# Fitting a minibinder to the charged face of a YhcH-family protein

How do you grip a surface where opposite charges sit side by side? This site on a Shewanella YhcH/YjgK/YiaL family protein mixes lysines and arginines with acidic residues and hydrophobic patches. A binder covering it displaces water from all of them and has to offer suitable partners in return.

Target: MILDSLANRHLYSNLHPRLKLALEFVATTDFSQLAKGVHKVDGDKLLAIINEYETKPQDQEMFEVHRRYADVQYVISGHEEFGYLPFHGQDADIAYDSERDFAKFDYEKHQHQAGFMPLNPGVFAIFFPGDMHMAATLDTPVAVRKVVMKVQLED

Starting minibinder, 94 residues: MTLEDVAIYAAAIAILYANFGDSDAERAIESHAEDALDAIEELGKDVDDVTEEDLAEYAKRPVVLPDGSIGVASESVDLEEALELLREYERLRQ

A model of the two together, with the target as the first chain:
Amino acid sequence: MILDSLANRHLYSNLHPRLKLALEFVATTDFSQLAKGVHKVDGDKLLAIINEYETKPQDQEMFEVHRRYADVQYVISGHEEFGYLPFHGQDADIAYDSERDFAKFDYEKHQHQAGFMPLNPGVFAIFFPGDMHMAATLDTPVAVRKVVMKVQLED
Amino acid sequence: MTLEDVAIYAAAIAILYANFGDSDAERAIESHAEDALDAIEELGKDVDDVTEEDLAEYAKRPVVLPDGSIGVASESVDLEEALELLREYERLRQ
């Protein structure tokens, strides 16, 4: 997992060409000109999902992992918290779905091993395949506009 | 709002559902479903009366190209699956 200022994005440019493109897309796009929806930046290998929602308390969300896509998450407006813990083979409560690229884990079983951090405008998070994470949480509902870059790391 | 707006939201739902099942995709599907259902209501229609044929001519989707410009997707989407999801979301919000 990476959490850093968007101004520091160049430190991560050599991890993967599509991660570099994803971070530059986030840094240079005028999101006021993009509608909510799914935008294919490089076919199915790099997508931008622009979404609008209200946050929910942590205990109403699940932890999840992906195997095919990395996430680059950036809050455009509003604010939220995300949870993270290292994945090391914990049993999933919802088994991996290879068609939709997810597995899910109960909050109650994993909450004490997780760190929770703010995700605010100006900061990005990267969740690699195998990072257990939970997004879009706060005790009080907050309206959030967020871009999630889905980054396929394998060709 | 128009049938074109409904088609835009339905196509986004179809793409999201076909490729992702994570919480970010679920939130995006819910948000688009709410907008689509609101548009259908505004047109004075019932979601059960909206067909794939009604939406098919509007189901072209803009895409953001690597240079940040807007393109048009040439691929077809499964509008029947999207309509089934919309009907389910309508039942859940009642």

All structures and binding effects here come from prediction, not measurement. Each variant is compared with the parent sequence, the best design up to that point.

## The second helix and a binder strand

Q: The binder's Glu26, in its second helix, forms a salt bridge with the target's Lys104. How does isoleucine in its place alter recognition?

A: Predicted recognition is about the same, and the parent stays. Ile26 only grazes Lys104, so that bridge appears dispensable.

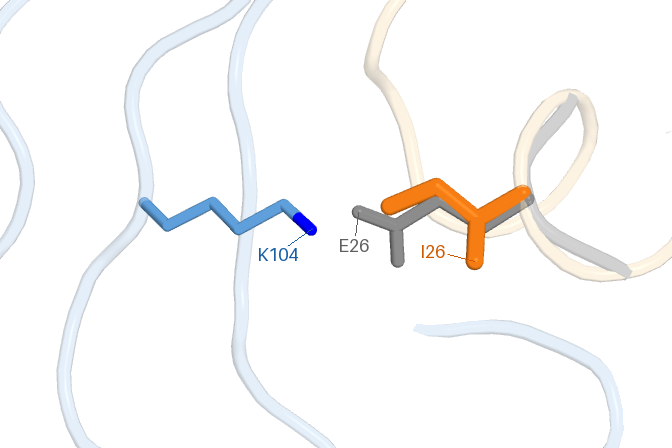
Isoleucine in place of Glu26 near target Lys104, with the old side chain gray, the new one orange and target residues blue. Throughout, dashed lines are the polar contacts of just the one model drawn; the text follows the consensus of the predictions, so the two can differ.

Q: Binder Arg27 pairs with target Glu61, rests against Tyr53 and Ala136, sits near Lys146 and makes a backbone hydrogen bond to Asn51. Is glutamate in its place better, worse or a tie?

A: Far worse, by prediction, with no reliable bound structure. Reversing the charge probably turns attraction to Glu61 into repulsion, outweighing any benefit near Lys146.

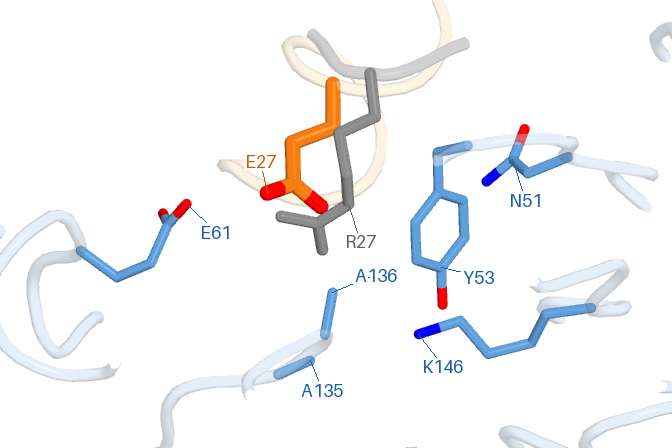
Glutamate in place of Arg27, with target Asn51, Tyr53, Glu61 and Lys146.

Q: Pro62, in a binder strand, has no lasting contact with the target. What's the verdict on glutamate in its place?

A: Favorable: predicted binding is stronger, and Glu62 joins the parent sequence. It makes no lasting contact either, so the contacts don't explain the gain.

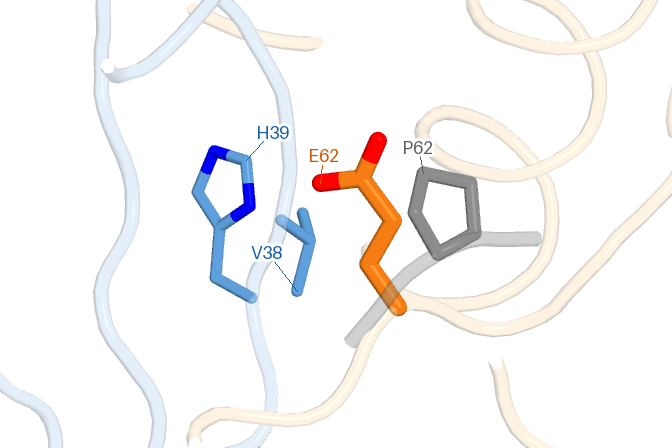
Glutamate in place of Pro62, with target Val38 and His39.

## The acidic turn between the helices

Q: Binder Asp24 bridges to target Lys146, hydrogen-bonds to Gln73 and touches Val148, close to the acidic Glu64 and Asp71. How does lysine in its place, with leucine in place of the Lys104 partner Glu26, alter recognition?

A: Predicted recognition worsens sharply, and the binder's placement becomes uncertain. Since position 26 tolerates isoleucine, suspicion falls on Lys24, which would face the like charge of Lys146, though neither mutation is tested alone.

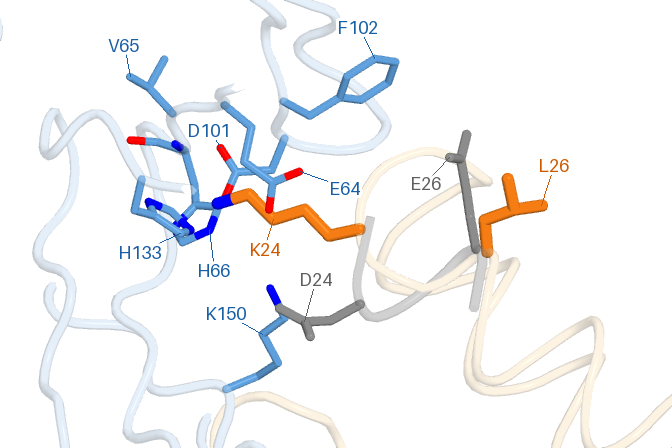
Lysine in place of Asp24 and leucine in place of Glu26, overlaid on the parent's pose, with target Glu64, His66 and Lys150.

Q: Binder Asp22, in the loop, also lies near target Glu64 and Asp71, while touching His66 and pairing with Lys150. Better, worse or tie for alanine in its place?

A: Much worse in the prediction, which finds no dependable binding arrangement. The bridge to Lys150 likely matters more than relief from the neighbouring acids.

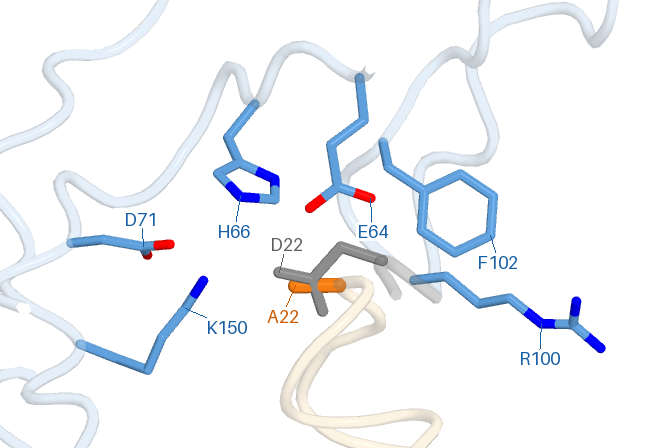
Alanine in place of Asp22, with target Glu64, His66, Asp71 and Lys150.

## The first helix and the adjoining loop

Q: Binder Leu16 lies against target Val38 and Ile49. Binder Phe20 contacts Tyr69 and Lys150, with a backbone hydrogen bond to Arg100. What's the verdict on valine in place of Leu16 plus isoleucine in place of Phe20?

A: Unfavorable: predicted binding is far weaker, with no trustworthy complex. Both replacements are smaller and branch near the backbone, so either may fail to fill the space.

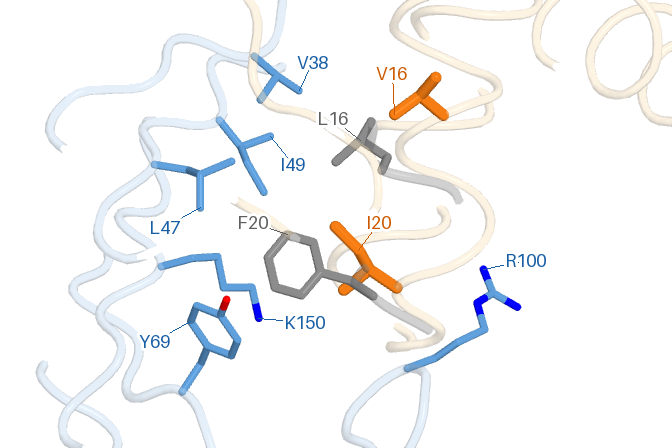
Valine in place of Leu16 and isoleucine in place of Phe20, overlaid on the parent's pose, with target Val38, Ile49, Tyr69 and Lys150.

Q: How does tyrosine in place of Phe20 alone, at that spot beside target Tyr69 and Lys150, alter recognition?

A: Predicted recognition worsens greatly. Tyr20 keeps both contacts but loses the backbone bond to Arg100. Perhaps the extra hydroxyl fits poorly and shifts the loop, though the contacts hardly explain so large a drop.

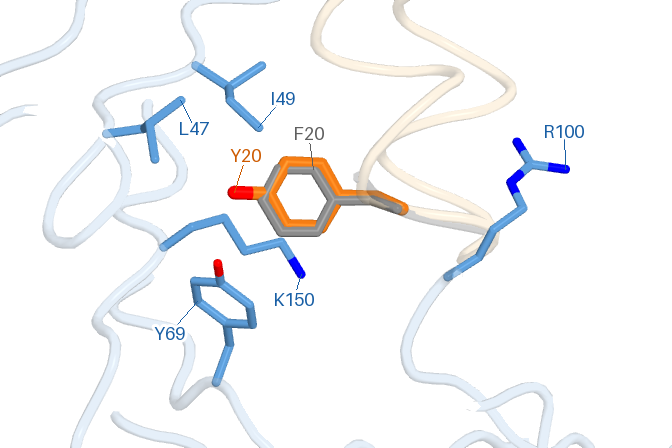
Tyrosine in place of Phe20, with target Leu47, Tyr69, Arg100 and Lys150.

Q: Binder Tyr17 leans on target Arg100 and makes a backbone hydrogen bond to it. How would you tag phenylalanine in its place: better, worse or tie?

A: A predicted tie, so Tyr17 stays. Phe17 keeps both interactions, and binder Asp22 gains a hydrogen bond to target His66. The hydroxyl seems unnecessary when a ring still lies against the arginine.

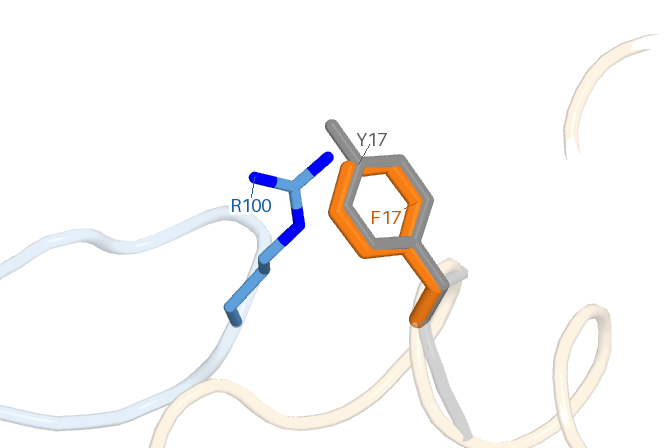
Phenylalanine in place of Tyr17, beside target Arg100.

Q: Binder Asn19, in the first helix, only brushes target Arg68, Glu99, Arg100 and Asp101. What's the verdict on aspartate in its place?

A: Unfavorable: weaker predicted binding. Asp19 sits near target Asp44, and repulsion between them is the likely cost, even though binder Asp22 again bonds to His66.

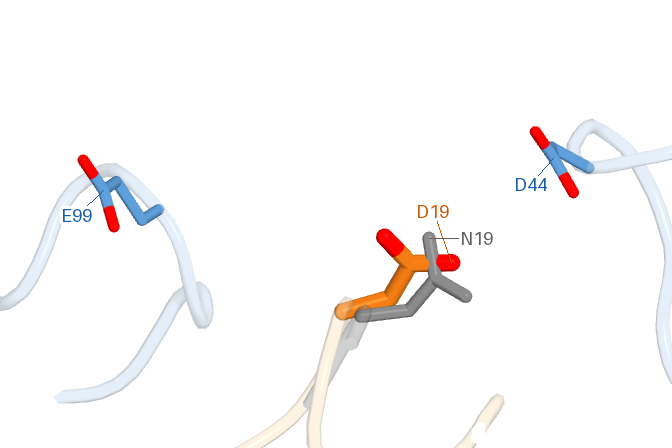
Aspartate in place of Asn19, with target Asp44 and Glu99.

## Along the second helix

Q: Binder Glu26 pairs with target Lys104, while binder Arg27 pairs with Glu61 and covers Tyr53 and Ala136. How does tyrosine in place of Glu26, with serine in place of Arg27, alter recognition?

A: Predicted recognition is far worse, and no convincing complex emerges. Serine has neither arginine's reach nor its charge. That fits the earlier result at position 27, although Tyr26 could contribute.

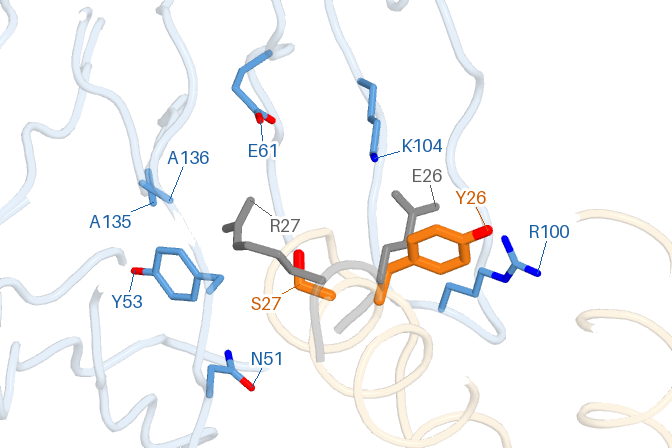
Tyrosine in place of Glu26 and serine in place of Arg27, with target Tyr53, Glu61 and Lys104.

Q: Binder His32 touches target Lys36 and Gly37 and hydrogen-bonds to the Gly37 backbone; binder Glu62 has no regular partner. Better, worse or tie for alanine in place of His32 and proline back in place of Glu62?

A: A tie in the prediction, so the parent stands. Neither new residue holds a contact. Binder Asp24 and Ala28 gain backbone bonds to target Asn51, while packing is lost at target Gly37, Asn51 and Ala136. Histidine appears replaceable, though the mutations could mask each other.

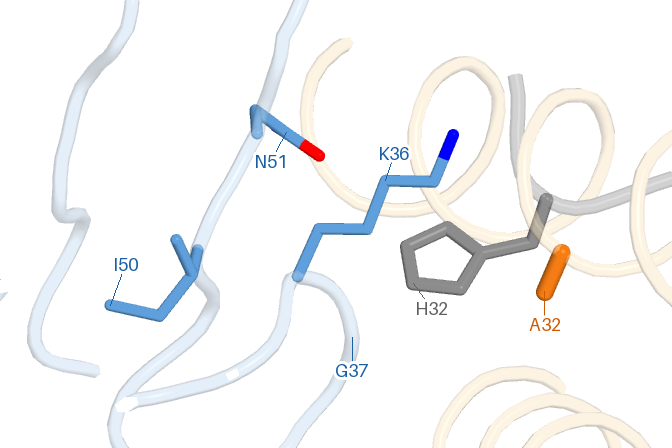
Alanine in place of His32, with target Lys36, Gly37 and Asn51.

## Around the target's Arg100 and Val38

Q: Binder Phe20 nestles against target Tyr69 and Lys150. What's the verdict on glutamate in its place?

A: Unfavorable: predicted binding weakens. Glu20 keeps the backbone bond to Arg100 but loses the ring's packing. Binder Tyr17 and Gly21 lose their backbone bonds to Arg100, and binder Asp24 switches from Lys146 to Lys150. With the tyrosine result, this suggests the spot prefers an entirely nonpolar ring.

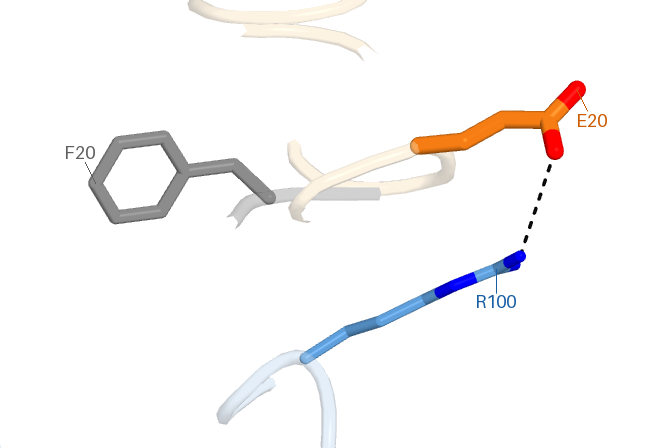
Glutamate in place of Phe20 near target Arg100, with the old binder overlaid on the new pose.

Q: In the first helix, binder Ala12 touches target Gly37 and Val38, and binder Tyr17 rests on Arg100. How does tryptophan in place of each alter recognition?

A: Predicted recognition improves, and both mutations enter the parent sequence. Trp12 spreads across Lys36, Gly37 and Val38 and hydrogen-bonds to the Val38 backbone, while Trp17 preserves the Arg100 contacts. Binder His32 loses its bond to Gly37, and Ala28 its packing against Asn51. Broader coverage by Trp12 is a plausible explanation, but the pair is only tested together.

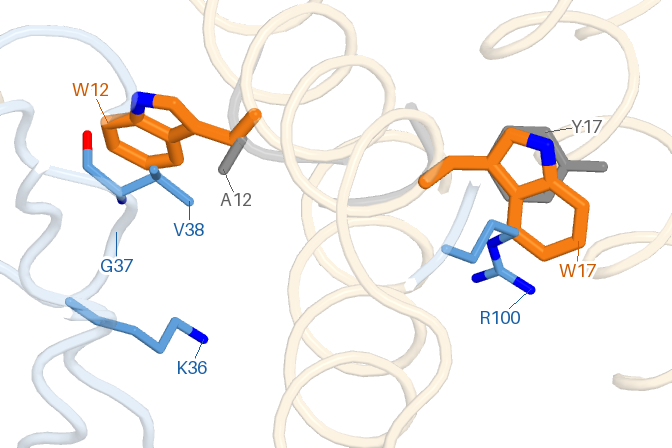
Tryptophan in place of both Ala12 and Tyr17, with target Lys36, Gly37, Val38 and Arg100.

Q: Binder Asn19 skims the target around Tyr69 and Glu99, and binder His32 now just rests on Gly37. Better, worse or tie for arginine in place of Asn19 with phenylalanine in place of His32?

A: Better, by prediction, and both are carried forward. Arg19 forms a salt bridge with target Asp44, despite nearby Lys40. Phe32 covers Lys36 through Val38, and binder Ala28 regains its contact with Asn51. The bridge mirrors the aspartate result at position 19, but either mutation could supply the gain.

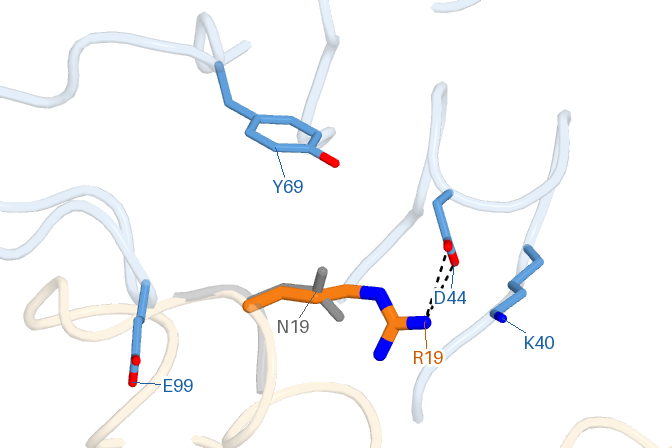
Arginine in place of Asn19, with target Lys40, Asp44, Tyr69 and Glu99.

## Beside the target's Lys36 and Lys40

Q: Binder Ser31 hydrogen-bonds to target Lys36 and Asn51, and binder Leu16 contacts Val38 and Ile49. What's the verdict on arginine in place of Ser31 plus valine in place of Leu16?

A: Unfavorable: much weaker predicted binding. Arg31 gives up those hydrogen bonds and presses against the like-charged Lys36, while Val16 scarcely reaches Val38. Binder Trp12 loses its hold on Val38, and Ile15 on Lys40. New contacts from binder Phe20 to Ile49 and Asp22 to His66 evidently don't compensate. Repulsion and looser packing may both contribute.

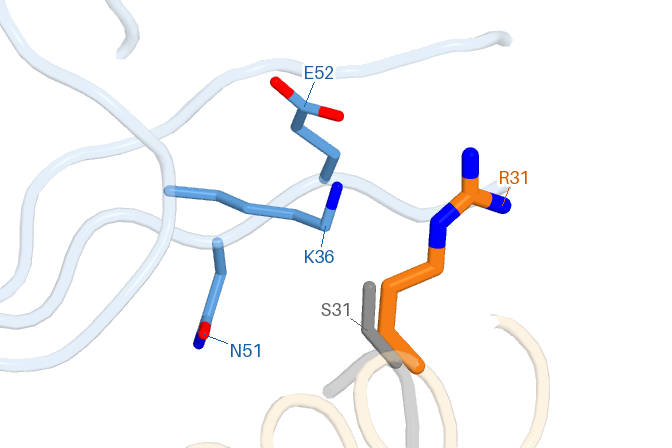
Arginine in place of Ser31, with target Lys36, Asn51 and Glu52.

Q: Binder Phe32 covers target Lys36 through Val38, and binder Asp35 pairs with Lys36. How does alanine in place of Phe32, with histidine in place of Asp35, alter recognition?

A: Predicted recognition falls steeply, leaving the binding mode unresolved. Alanine at 32 is tolerated in an earlier variant, which points toward the lost salt bridge, but the ring may matter more in this parent.

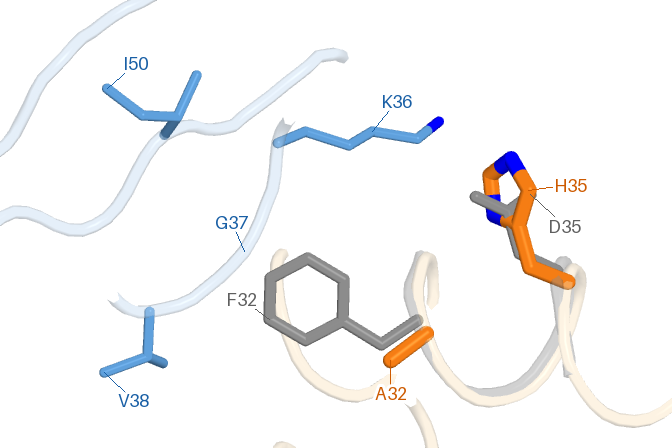
Alanine in place of Phe32 and histidine in place of Asp35, with target Lys36, Gly37 and Val38.

Q: Binder Trp17 lies against target Arg100, and Glu75, in a binder loop, bridges to Lys40. Better, worse or tie for phenylalanine in place of Trp17 with aspartate in place of Glu75?

A: A predicted tie, leaving the parent unchanged. Phe17 retains the Arg100 interactions, while the shorter Asp75 loses Lys40. That bridge looks optional, and position 17 seems content with different rings.

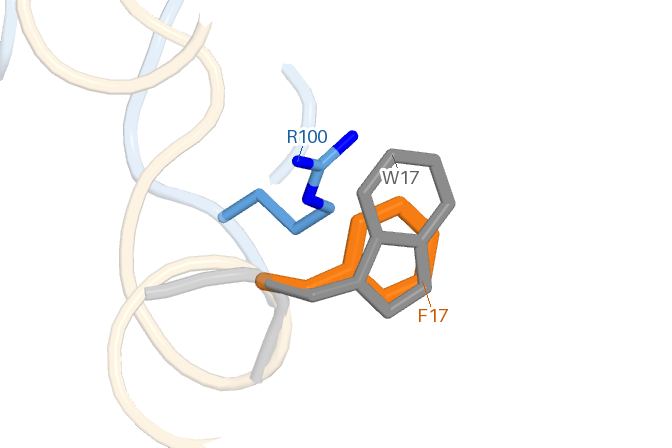
Phenylalanine in place of Trp17, beside target Arg100.

Q: Binder Gly21 makes a backbone-to-backbone hydrogen bond with target Arg100, and binder Asp35 pairs with Lys36. What's the verdict on isoleucine in place of Gly21 and leucine in place of Asp35?

A: Unfavorable: predicted binding is far weaker, with no credible placement. Isoleucine may not adopt the loop shape that glycine allows, and leucine cannot balance the charge of Lys36. Either could be responsible.

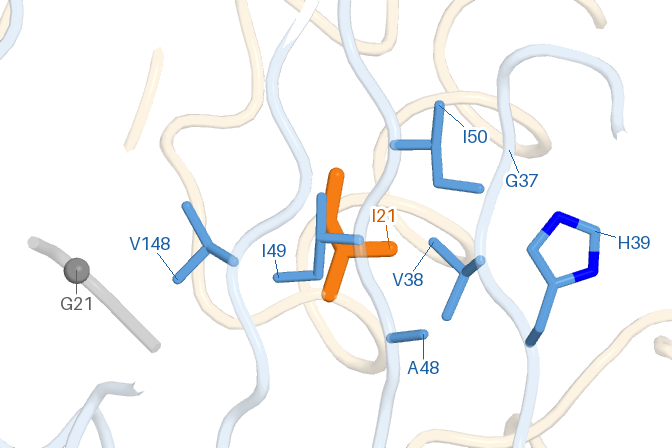
Isoleucine in place of Gly21, overlaid on the parent's pose, with target Val38, Ile49 and Val148.

## What this surface asks of a binder

The best design carries Trp12, Trp17, Arg19, Phe32 and Glu62. Its modelled interface is confident, and it is predicted to bind far better than the start.

Final sequence: MTLEDVAIYAAWIAILWARFGDSDAERAIESFAEDALDAIEELGKDVDDVTEEDLAEYAKREVVLPDGSIGVASESVDLEEALELLREYERLRQ

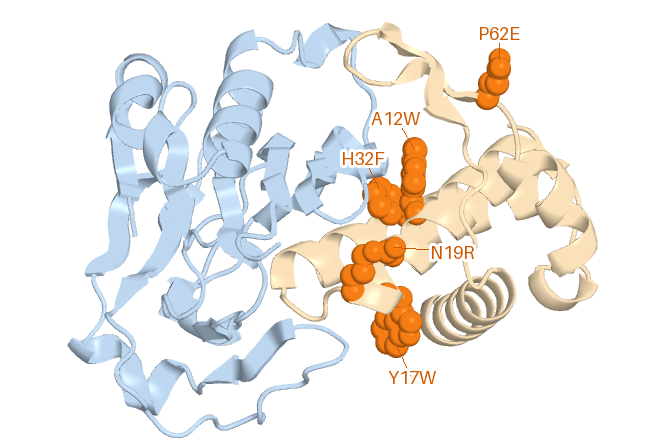
The final complex, with the target pale blue, the binder pale orange and side chains that differ from the start as orange spheres.

The predictions favor a binder with well-placed charges: Asp22 for target Lys150 and Arg27 for Glu61. With evidence only from paired mutations, they also favor binder Asp24 for Lys146, Asp35 for Lys36 and Arg19 for Asp44. The bridges from binder positions 26 and 75 seem expendable.

For packing, they favor phenylalanine at binder position 20 and an aromatic ring at 17 against target Arg100. The favored design also lays large rings at 12 and 32 over target Lys36 to Val38, with Leu16 reaching Ile49.

The predictions disfavor acids at binder positions 19, 20 and 27, tyrosine at 20 and removing the acid at 22. More tentatively, they argue against shortening Leu16, adding bulk at Gly21, or placing positive charges at 24 and 31, where target lysines already sit.